# Redesigning a minibinder for kinesin light chain

The target is kinesin light chain from Didymellaceae, possibly a single domain of it.

Target sequence: MVMGSKHVDTLTSMSNLALALQHQGKYKRAERLSQQSLDGFRETLGKQHPSTLTSMYNLAVVLQCQGRYEKSEELYRQSLRGKAEEIGWNHPSTLMGIDGLASVLQCQGKRAESEQLYRQFEK

Starting binder: QNSKEEYKKKILEILQEIIQKLQIRLVKIRRKRFLIESRNDGGDSEAEEEEEELEEEEEEIEELIKIFSELAYDVLLKL

Computed backbone of the complex, before any changes:
């Protein structure tokens, strides 16, 4: 089923609201809204659409803020792989994904993997 | 009427563009700080001064992202 652009605008608004809630420390609400936005984009635009992949990234950020590093890392990896395939490794959104993954690896004490990741894509 | 909604949509697009550019700059700063920290064994005052300057810039960019995110939130819900 294809939804109109007004529905996509609503999902985008949910993502912006979730970002603001995250900055206010309201992680449970941010997670709920981020998950709803991800589900909506996945159904409307498909698993590989940049908006869907960005929603995965946003959810990963919220989970990381909650200390849920393993689930966060999984989502960062899925988002990064999809973005690299769809828009390339040099796109700004893909670079944000690399930073997110590196960050959560550091939180898990995996500093060597984080350094390798940054060095692999430093140019 | 319709122009108000078009104007609101244009403002949101501008704010999102600003936030994205700030986020990209933030990624570059965090990467540079991490690589400096990884090489610095301590005692290198030039590396420590550069690290401090990057930390200050990182904090400023984080605050700007927060401000623009709150503005986007206000535009979404109040305009």
């Amino acid at each position: 089923m294809v939804m109109g652009s007004k529905h996509v605008d609503t999902l985008t608004s949910m993502s912006n609201l979730a970002l603001a809630l995250q900055h206010q420390g309201k992680y449970k609400r941010a997670e709920r809204l981020s998950q709803q936005s991800l589900d909506g984009f996945r159904e409307t635009l498909g698993k590989q659409h940049p908006s869907t992949l960005t929603s995965m990234y946003n959810l990963a950020v919220v989970l990381q803020c909650q200390g849920r590093y393993e689930k966060s890392e999984e989502l960062y990896r899925q988002s990064l792989r999809g973005k690299a395939e769809e828009i390339g490794w040099n796109h700004p959104s893909t670079l944000m994904g690399i930073d997110g993954l590196a960050s959560v690896l550091q939180c898990q004490g995996k500093r060597a993997e984080s350094e390798q990741l940054y060095r692999q894509f430093e140019k | 009427q319709n122009s108000k909604e078009e104007y609101k949509k244009k403002i949101l697009e501008i704010l999102q563009e600003i936030i994205q550019k700030l986020q990209i700059r933030l990624v570059k700063i965090r990467r540079k700080r991490f690589l400096i920290e990884s090489r610095n064994d301590g005692g290198d005052s030039e590396a420590e001064e550069e690290e401090e300057e990057l930390e200050e810039e990182e904090e400023e960019i984080e605050e700007l992202i927060k401000i623009f995110s709150e503005l986007a939130y206000d535009v979404l819900l109040k305009l």

Every structure and outcome here is a computed prediction, and no binding has been measured.

## 1. Position 76

The first mutant changes L to K at position 76, in the binder's second helix. The starting design cannot be placed reliably on the target, so its contacts are unknown. The mutant scores below it and is dropped. Trading a hydrophobic side chain for a charged one leaves the placement unresolved.

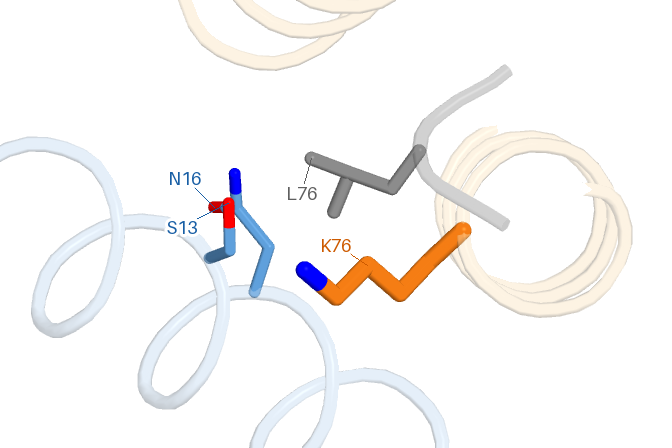
L to K at position 76, with the old side chain gray, the new one orange and target S13 and N16 blue. In every panel, a dashed line is a polar contact in that particular model; the text goes by what most predictions agree on, which may be fewer bonds.

## 2. Positions 39, 65 and 76

This mutant combines R to T at loop position 39 with I to K at 65 and L to F at 76 in the second helix. It comes out behind the start in the prediction, with no trustworthy contacts to explain why.

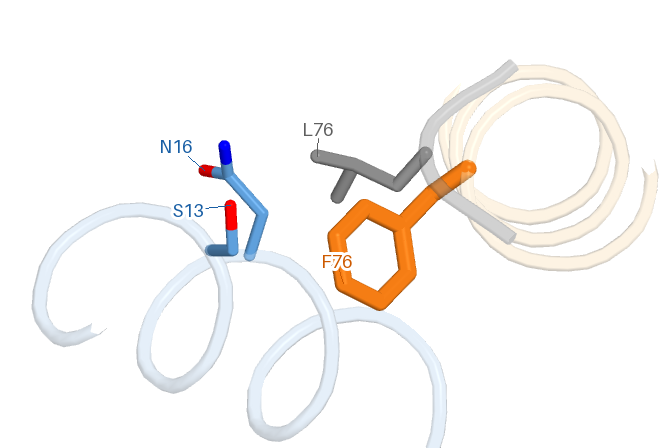
L to F at position 76, beside target S13 and N16.

## 3. Positions 34, 39 and 76

F to W at position 34 enlarges a ring in the first helix, alongside R to Q at 39 and L to F at 76. The result is a poorer predicted binder than the start, again without a settled placement.

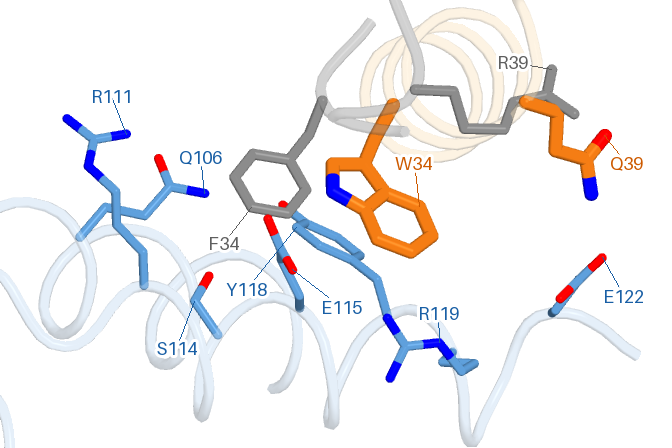
F to W at position 34 and R to Q at 39, with target residues including R111, E115 and Y118.

## 4. Positions 35, 39 and 76

L to E at position 35 and L to R at 76 put a charge on each helix, while R to F at 39 removes one from the loop. Together they are expected to hurt the starting design. The binding site remains uncertain.

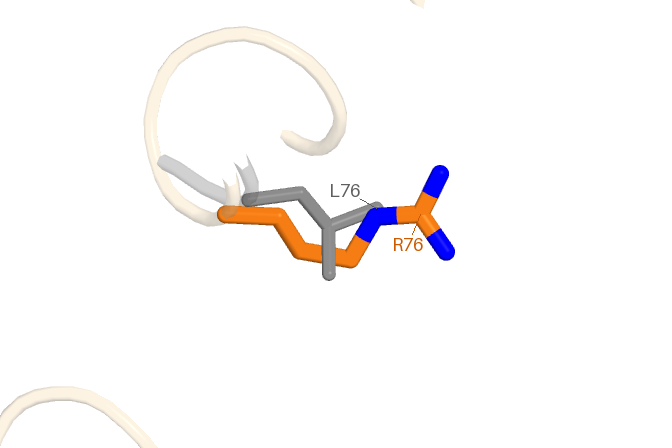
L to R at position 76, with the old binder overlaid on the new pose.

## 5. Positions 30, 34 and 76

R to L at position 30 and F to I at 34 remove a charge and a ring from the first helix, joined by L to M at 76. The mutant scores below the start, and no single mutation can be blamed.

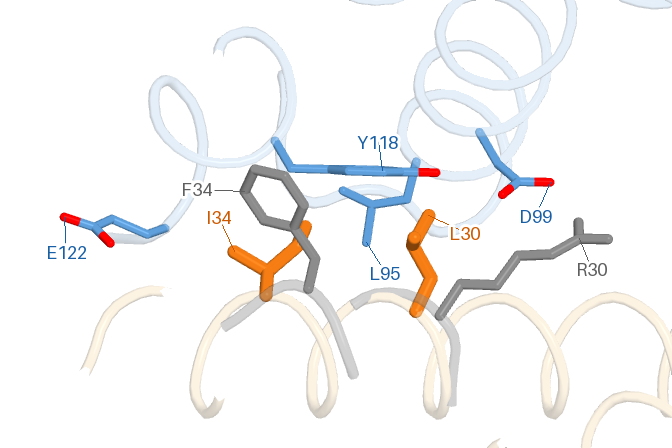
R to L at position 30 and F to I at 34, with the old binder overlaid on the new pose near target L95, D99, Y118 and E122.

## 6. Position 34

F to L at position 34 keeps the site hydrophobic but removes its ring. This alone comes out behind the start in the prediction. The ring may matter, though neither model shows dependable contacts.

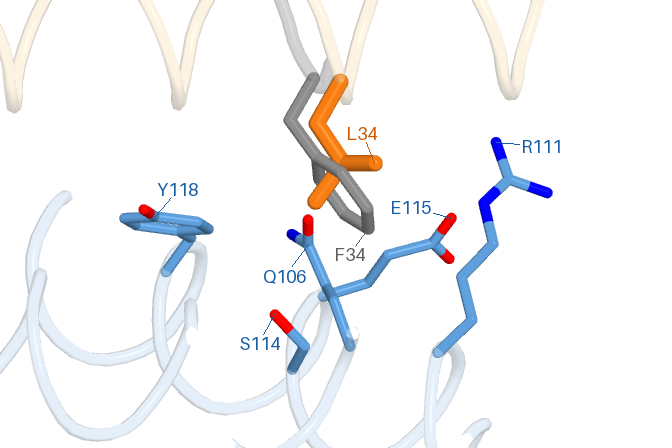
F to L at position 34, among target Q106, R111, S114, E115 and Y118.

## 7. Positions 23, 34 and 73

F to L at position 34 returns with Q to S at 23 in the first helix and Y to K at 73 in the second. The combination is a poorer predicted binder than the start, and its position on the target is unclear.

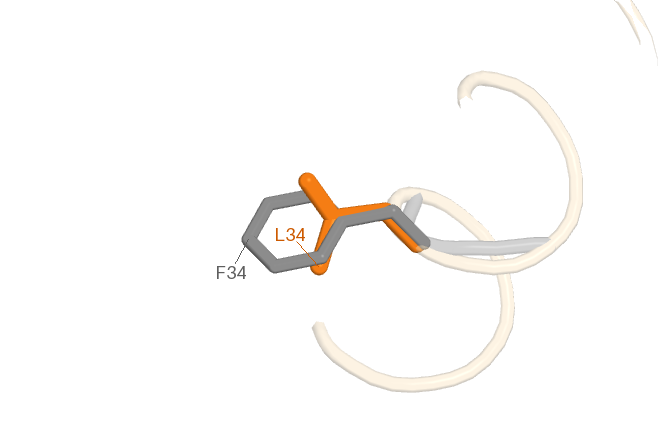
F to L at position 34, with the old binder superimposed on the new pose.

## 8. Positions 20, 34 and 35

The first helix takes Q to L at position 20, F to V at 34 and L to Q at 35. This mutant scores below the start, with a model too uncertain to suggest a cause.

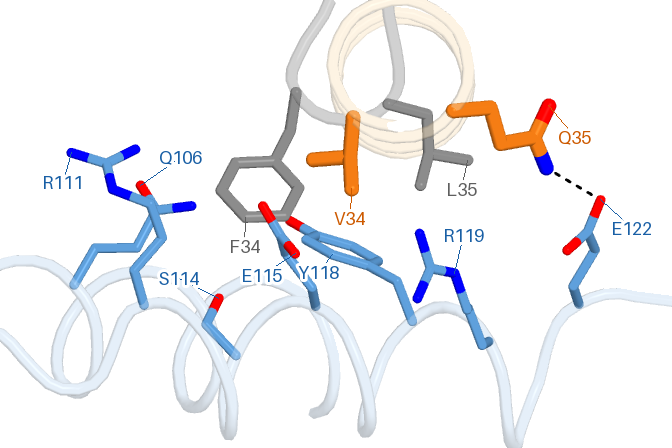
F to V at position 34 and L to Q at 35, with target residues including E115, Y118 and R119.

## 9. Positions 24, 31 and 34

R to E at position 31 reverses a charge in the first helix, between I to M at 24 and F to L at 34. The set is expected to hurt and yields no reliable interface. The start remains the running best.

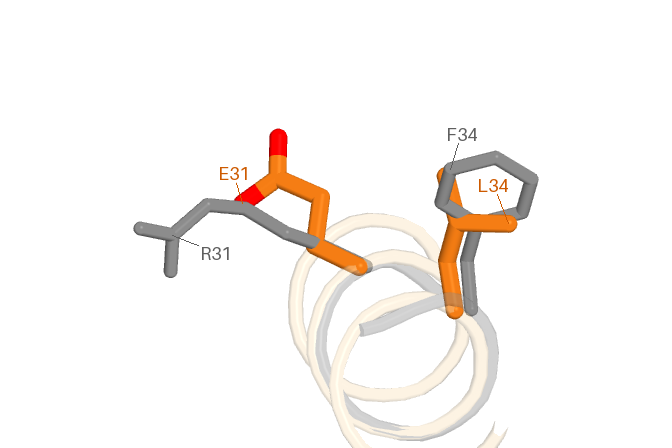
R to E at position 31 and F to L at 34, with the old binder overlaid on the new pose.

## 10. Position 27

V to A at position 27 trims a first-helix side chain whose contacts are unknown. The mutant scores far above the start and becomes the running best.

The binder now has a defined placement, with A27 nestled against target L95 and D99. The smaller side chain probably lets the helices approach more closely than branched V allows. A also favors helix formation more than V does.

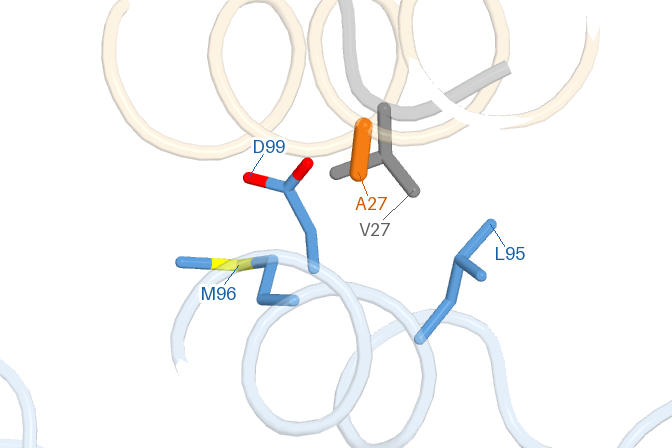
V to A at position 27, beside target L95, M96 and D99.

## 11. Position 30

R to V at position 30 replaces a residue that forms a salt bridge with target D99. The mutant comes out far behind the running best in the prediction and is discarded. The binder loses its defined placement, suggesting that this charge pair anchors the first helix in a way that short, neutral V cannot.

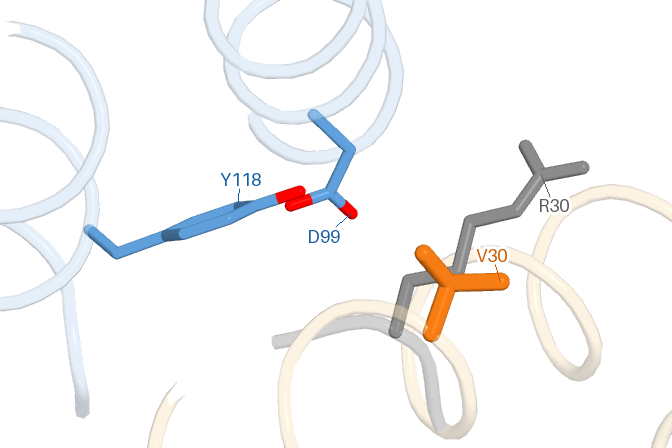
R to V at position 30, near target D99 and Y118.

## 12. Position 72

A to M at position 72 lengthens a second-helix residue that has no consistent target contact. This is a better predicted binder, and M72 joins A27 in the running best.

M72 lies against target N16 and L19. Nearby, binder Y73 now meets target Q24, and binder L77 meets target L17. The long, flexible side chain probably fills a gap and helps seat the helix.

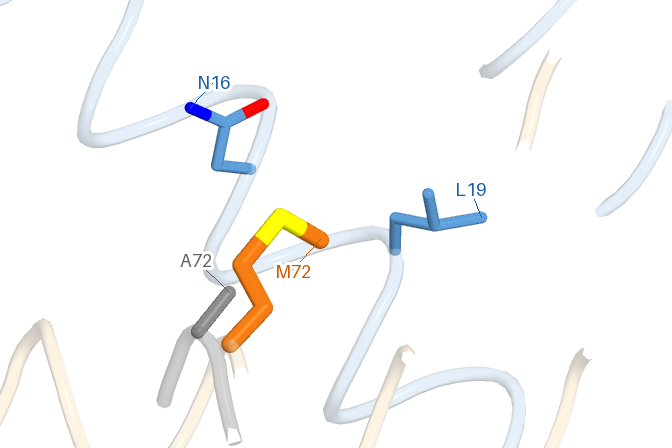
A to M at position 72, with target N16 and L19.

## 13. Position 25

R to S at position 25 removes a first-helix charge with no regular partner on the target. The mutant scores about level with the running best and is not kept. S25 also stays clear of the target, which likely explains the indifference.

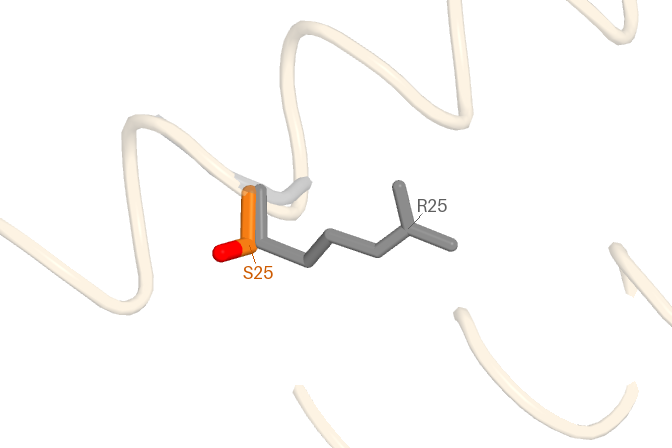
R to S at binder position 25.

## 14. Positions 34, 38 and 65

The mutations are F to H at position 34, S to T at 38 and I to F at 65. Binder F34 sits among target Q106, R111, S114, E115 and Y118, while S38 grazes target R111, E115 and R119, and I65 rests on target H23.

The mutant is a far poorer predicted binder than the running best and is dropped. It no longer docks reliably. Replacing the broadly engaged F34 with smaller, more polar H is a plausible cause, but the other mutations may contribute.

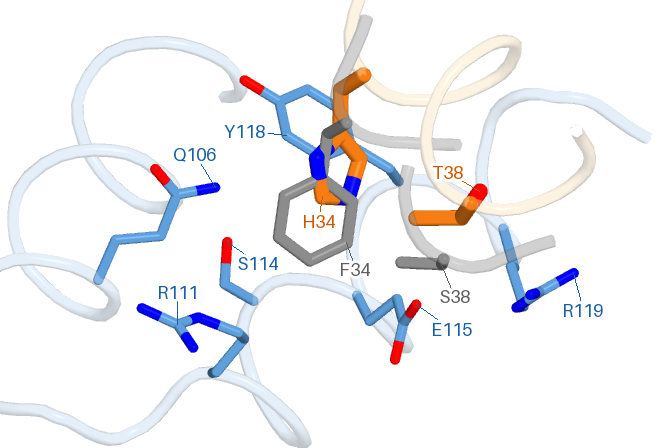
F to H at position 34 and S to T at 38, with target residues including R111, E115 and Y118.

## 15. Position 38

S to V at position 38 puts a hydrophobic group where S brushes target R111, E115 and R119. The prediction is essentially unchanged, so the running best keeps S. V38 leans on target E115 and binder R31 reaches target L95, but a nonpolar group probably gains little on such a charged patch.

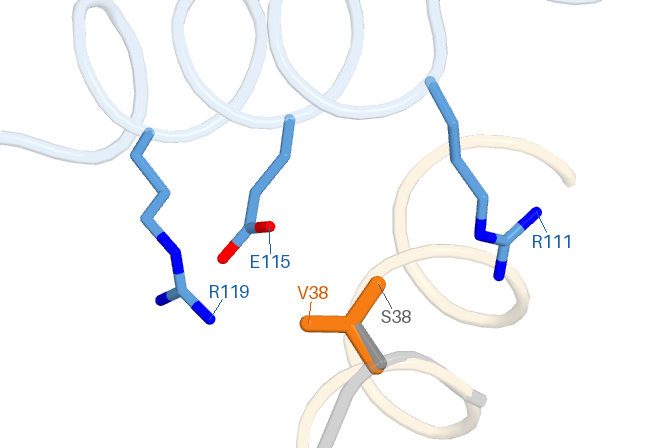
S to V at position 38, beside target R111, E115 and R119.

## 16. Position 76

L to S at position 76 shortens a residue that now lies across target S13, N16 and L17. The mutant scores below the running best and is set aside. S76 only skims target N16, and binder Y73 loses target Q24. The hydrophobic bulk of L likely helps hold this end of the helix down.

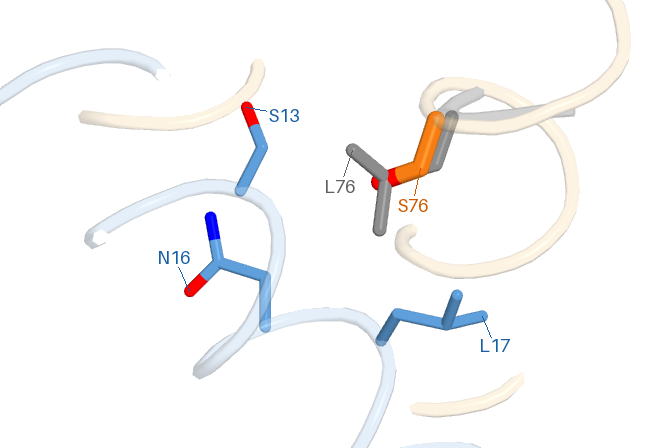
L to S at position 76, with target S13, N16 and L17.

## 17. Position 20

Q to E at position 20 adds a negative charge where Q rests against target M96. The mutant roughly ties with the running best, which stays in place. E20 makes only glancing contact with target S93 and M96, so close packing here appears dispensable.

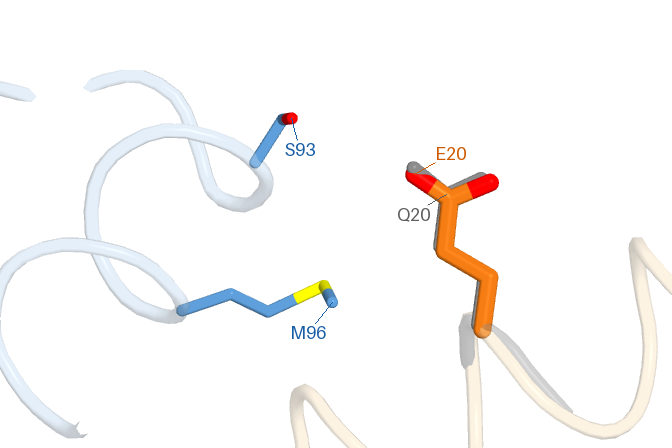
Q to E at position 20, near target S93 and M96.

## 18. Positions 20, 28 and 69

Q to E at position 20 returns with K to R at 28 in the first helix and S to V at 69 in the second. The old residues touch target M96, L95 and H23, respectively. The mutant comes out ahead in the prediction, and all three mutations enter the running best.

V69 covers target L19, A20 and H23, a largely nonpolar patch that should suit V better than S. R28 keeps target L95 and adds a hydrogen bond to the backbone of target K123, while E20 grazes target S93 and M96. Elsewhere, binder K9 meets target D9 and binder R31 hydrogen bonds to the backbone of target Y118, although binder I65 and L77 let go of target H23 and L17.

Since E20 alone changes little, the gain probably comes from R28, V69 or both, but neither is tested separately.

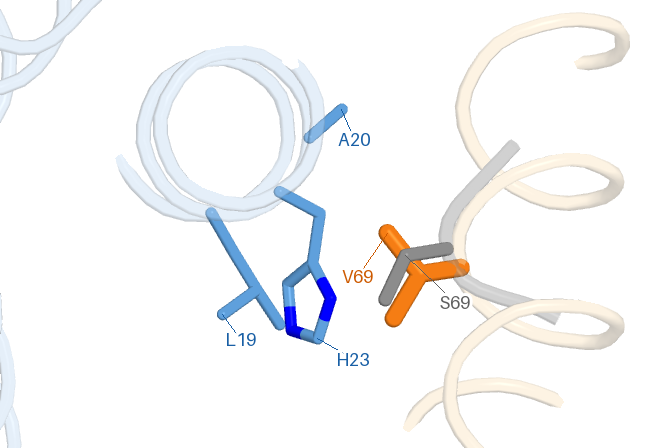
S to V at position 69, with target L19, A20 and H23.

## 19. Position 6

E to Q at position 6 neutralizes a first-helix residue with no lasting target contact. The mutant scores about the same as the running best and is not adopted. Q6 finds no partner either. Binder K9 loses its packing against target D9, suggesting that this contact matters little.

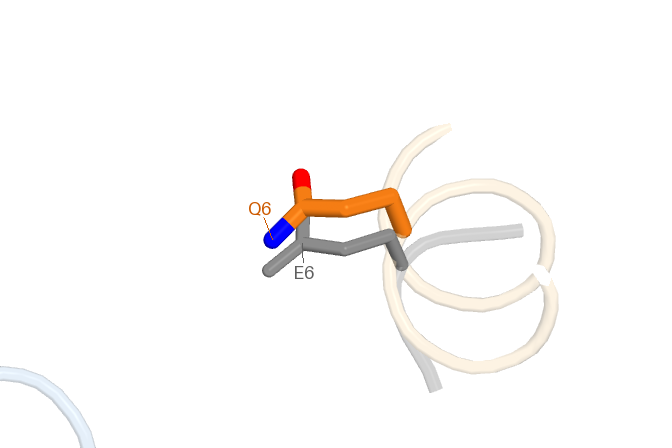
E to Q at binder position 6.

## The final design and what this target favors

Mutant 18 is the overall best, a far better predicted binder than the start, with a confidently modelled interface. It carries Q to E at position 20, V to A at 27, K to R at 28, S to V at 69 and A to M at 72.

Final binder: QNSKEEYKKKILEILQEIIEKLQIRLARIRRKRFLIESRNDGGDSEAEEEEEELEEEEEEIEELIKIFVELMYDVLLKL

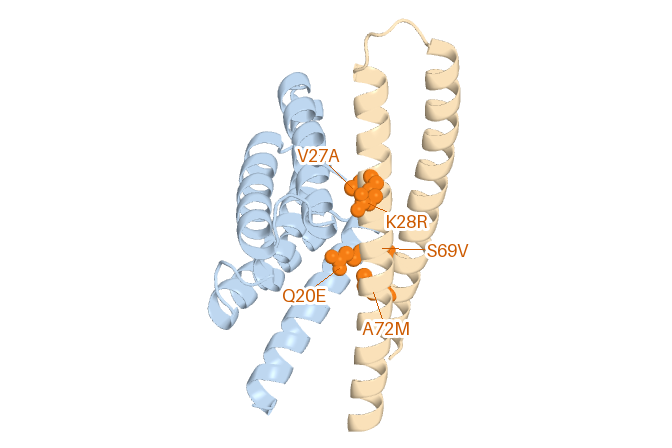
The final complex, with the target pale blue, the binder pale orange and side chains that differ from the start as orange spheres.

On the binder's first helix, the predictions favor a small residue at 27, against target L95 and D99, and a long, positive R at 30 to pair with D99. They also favor keeping aromatic F at 34, against the target stretch from Q106 to Y118. Every mutant replacing it scores lower, although only F to L is tested alone. Binder R28 and R31 donate hydrogen bonds to the target backbone, I24 meets target P92 and M96, and E37 pairs with target R111, but their individual contributions are unknown.

On the second helix, the predictions favor hydrophobic and aromatic side chains, with V69, M72, Y73 and L76 covering the target helix from S13 to Q24. Single mutations support M72 and L76 most directly.

The changes to avoid are branched V at 27, loss of the charge at 30, replacement of F34 and a small polar residue at 76. The single mutations tried at 6, 20, 25 and 38 make little predicted difference.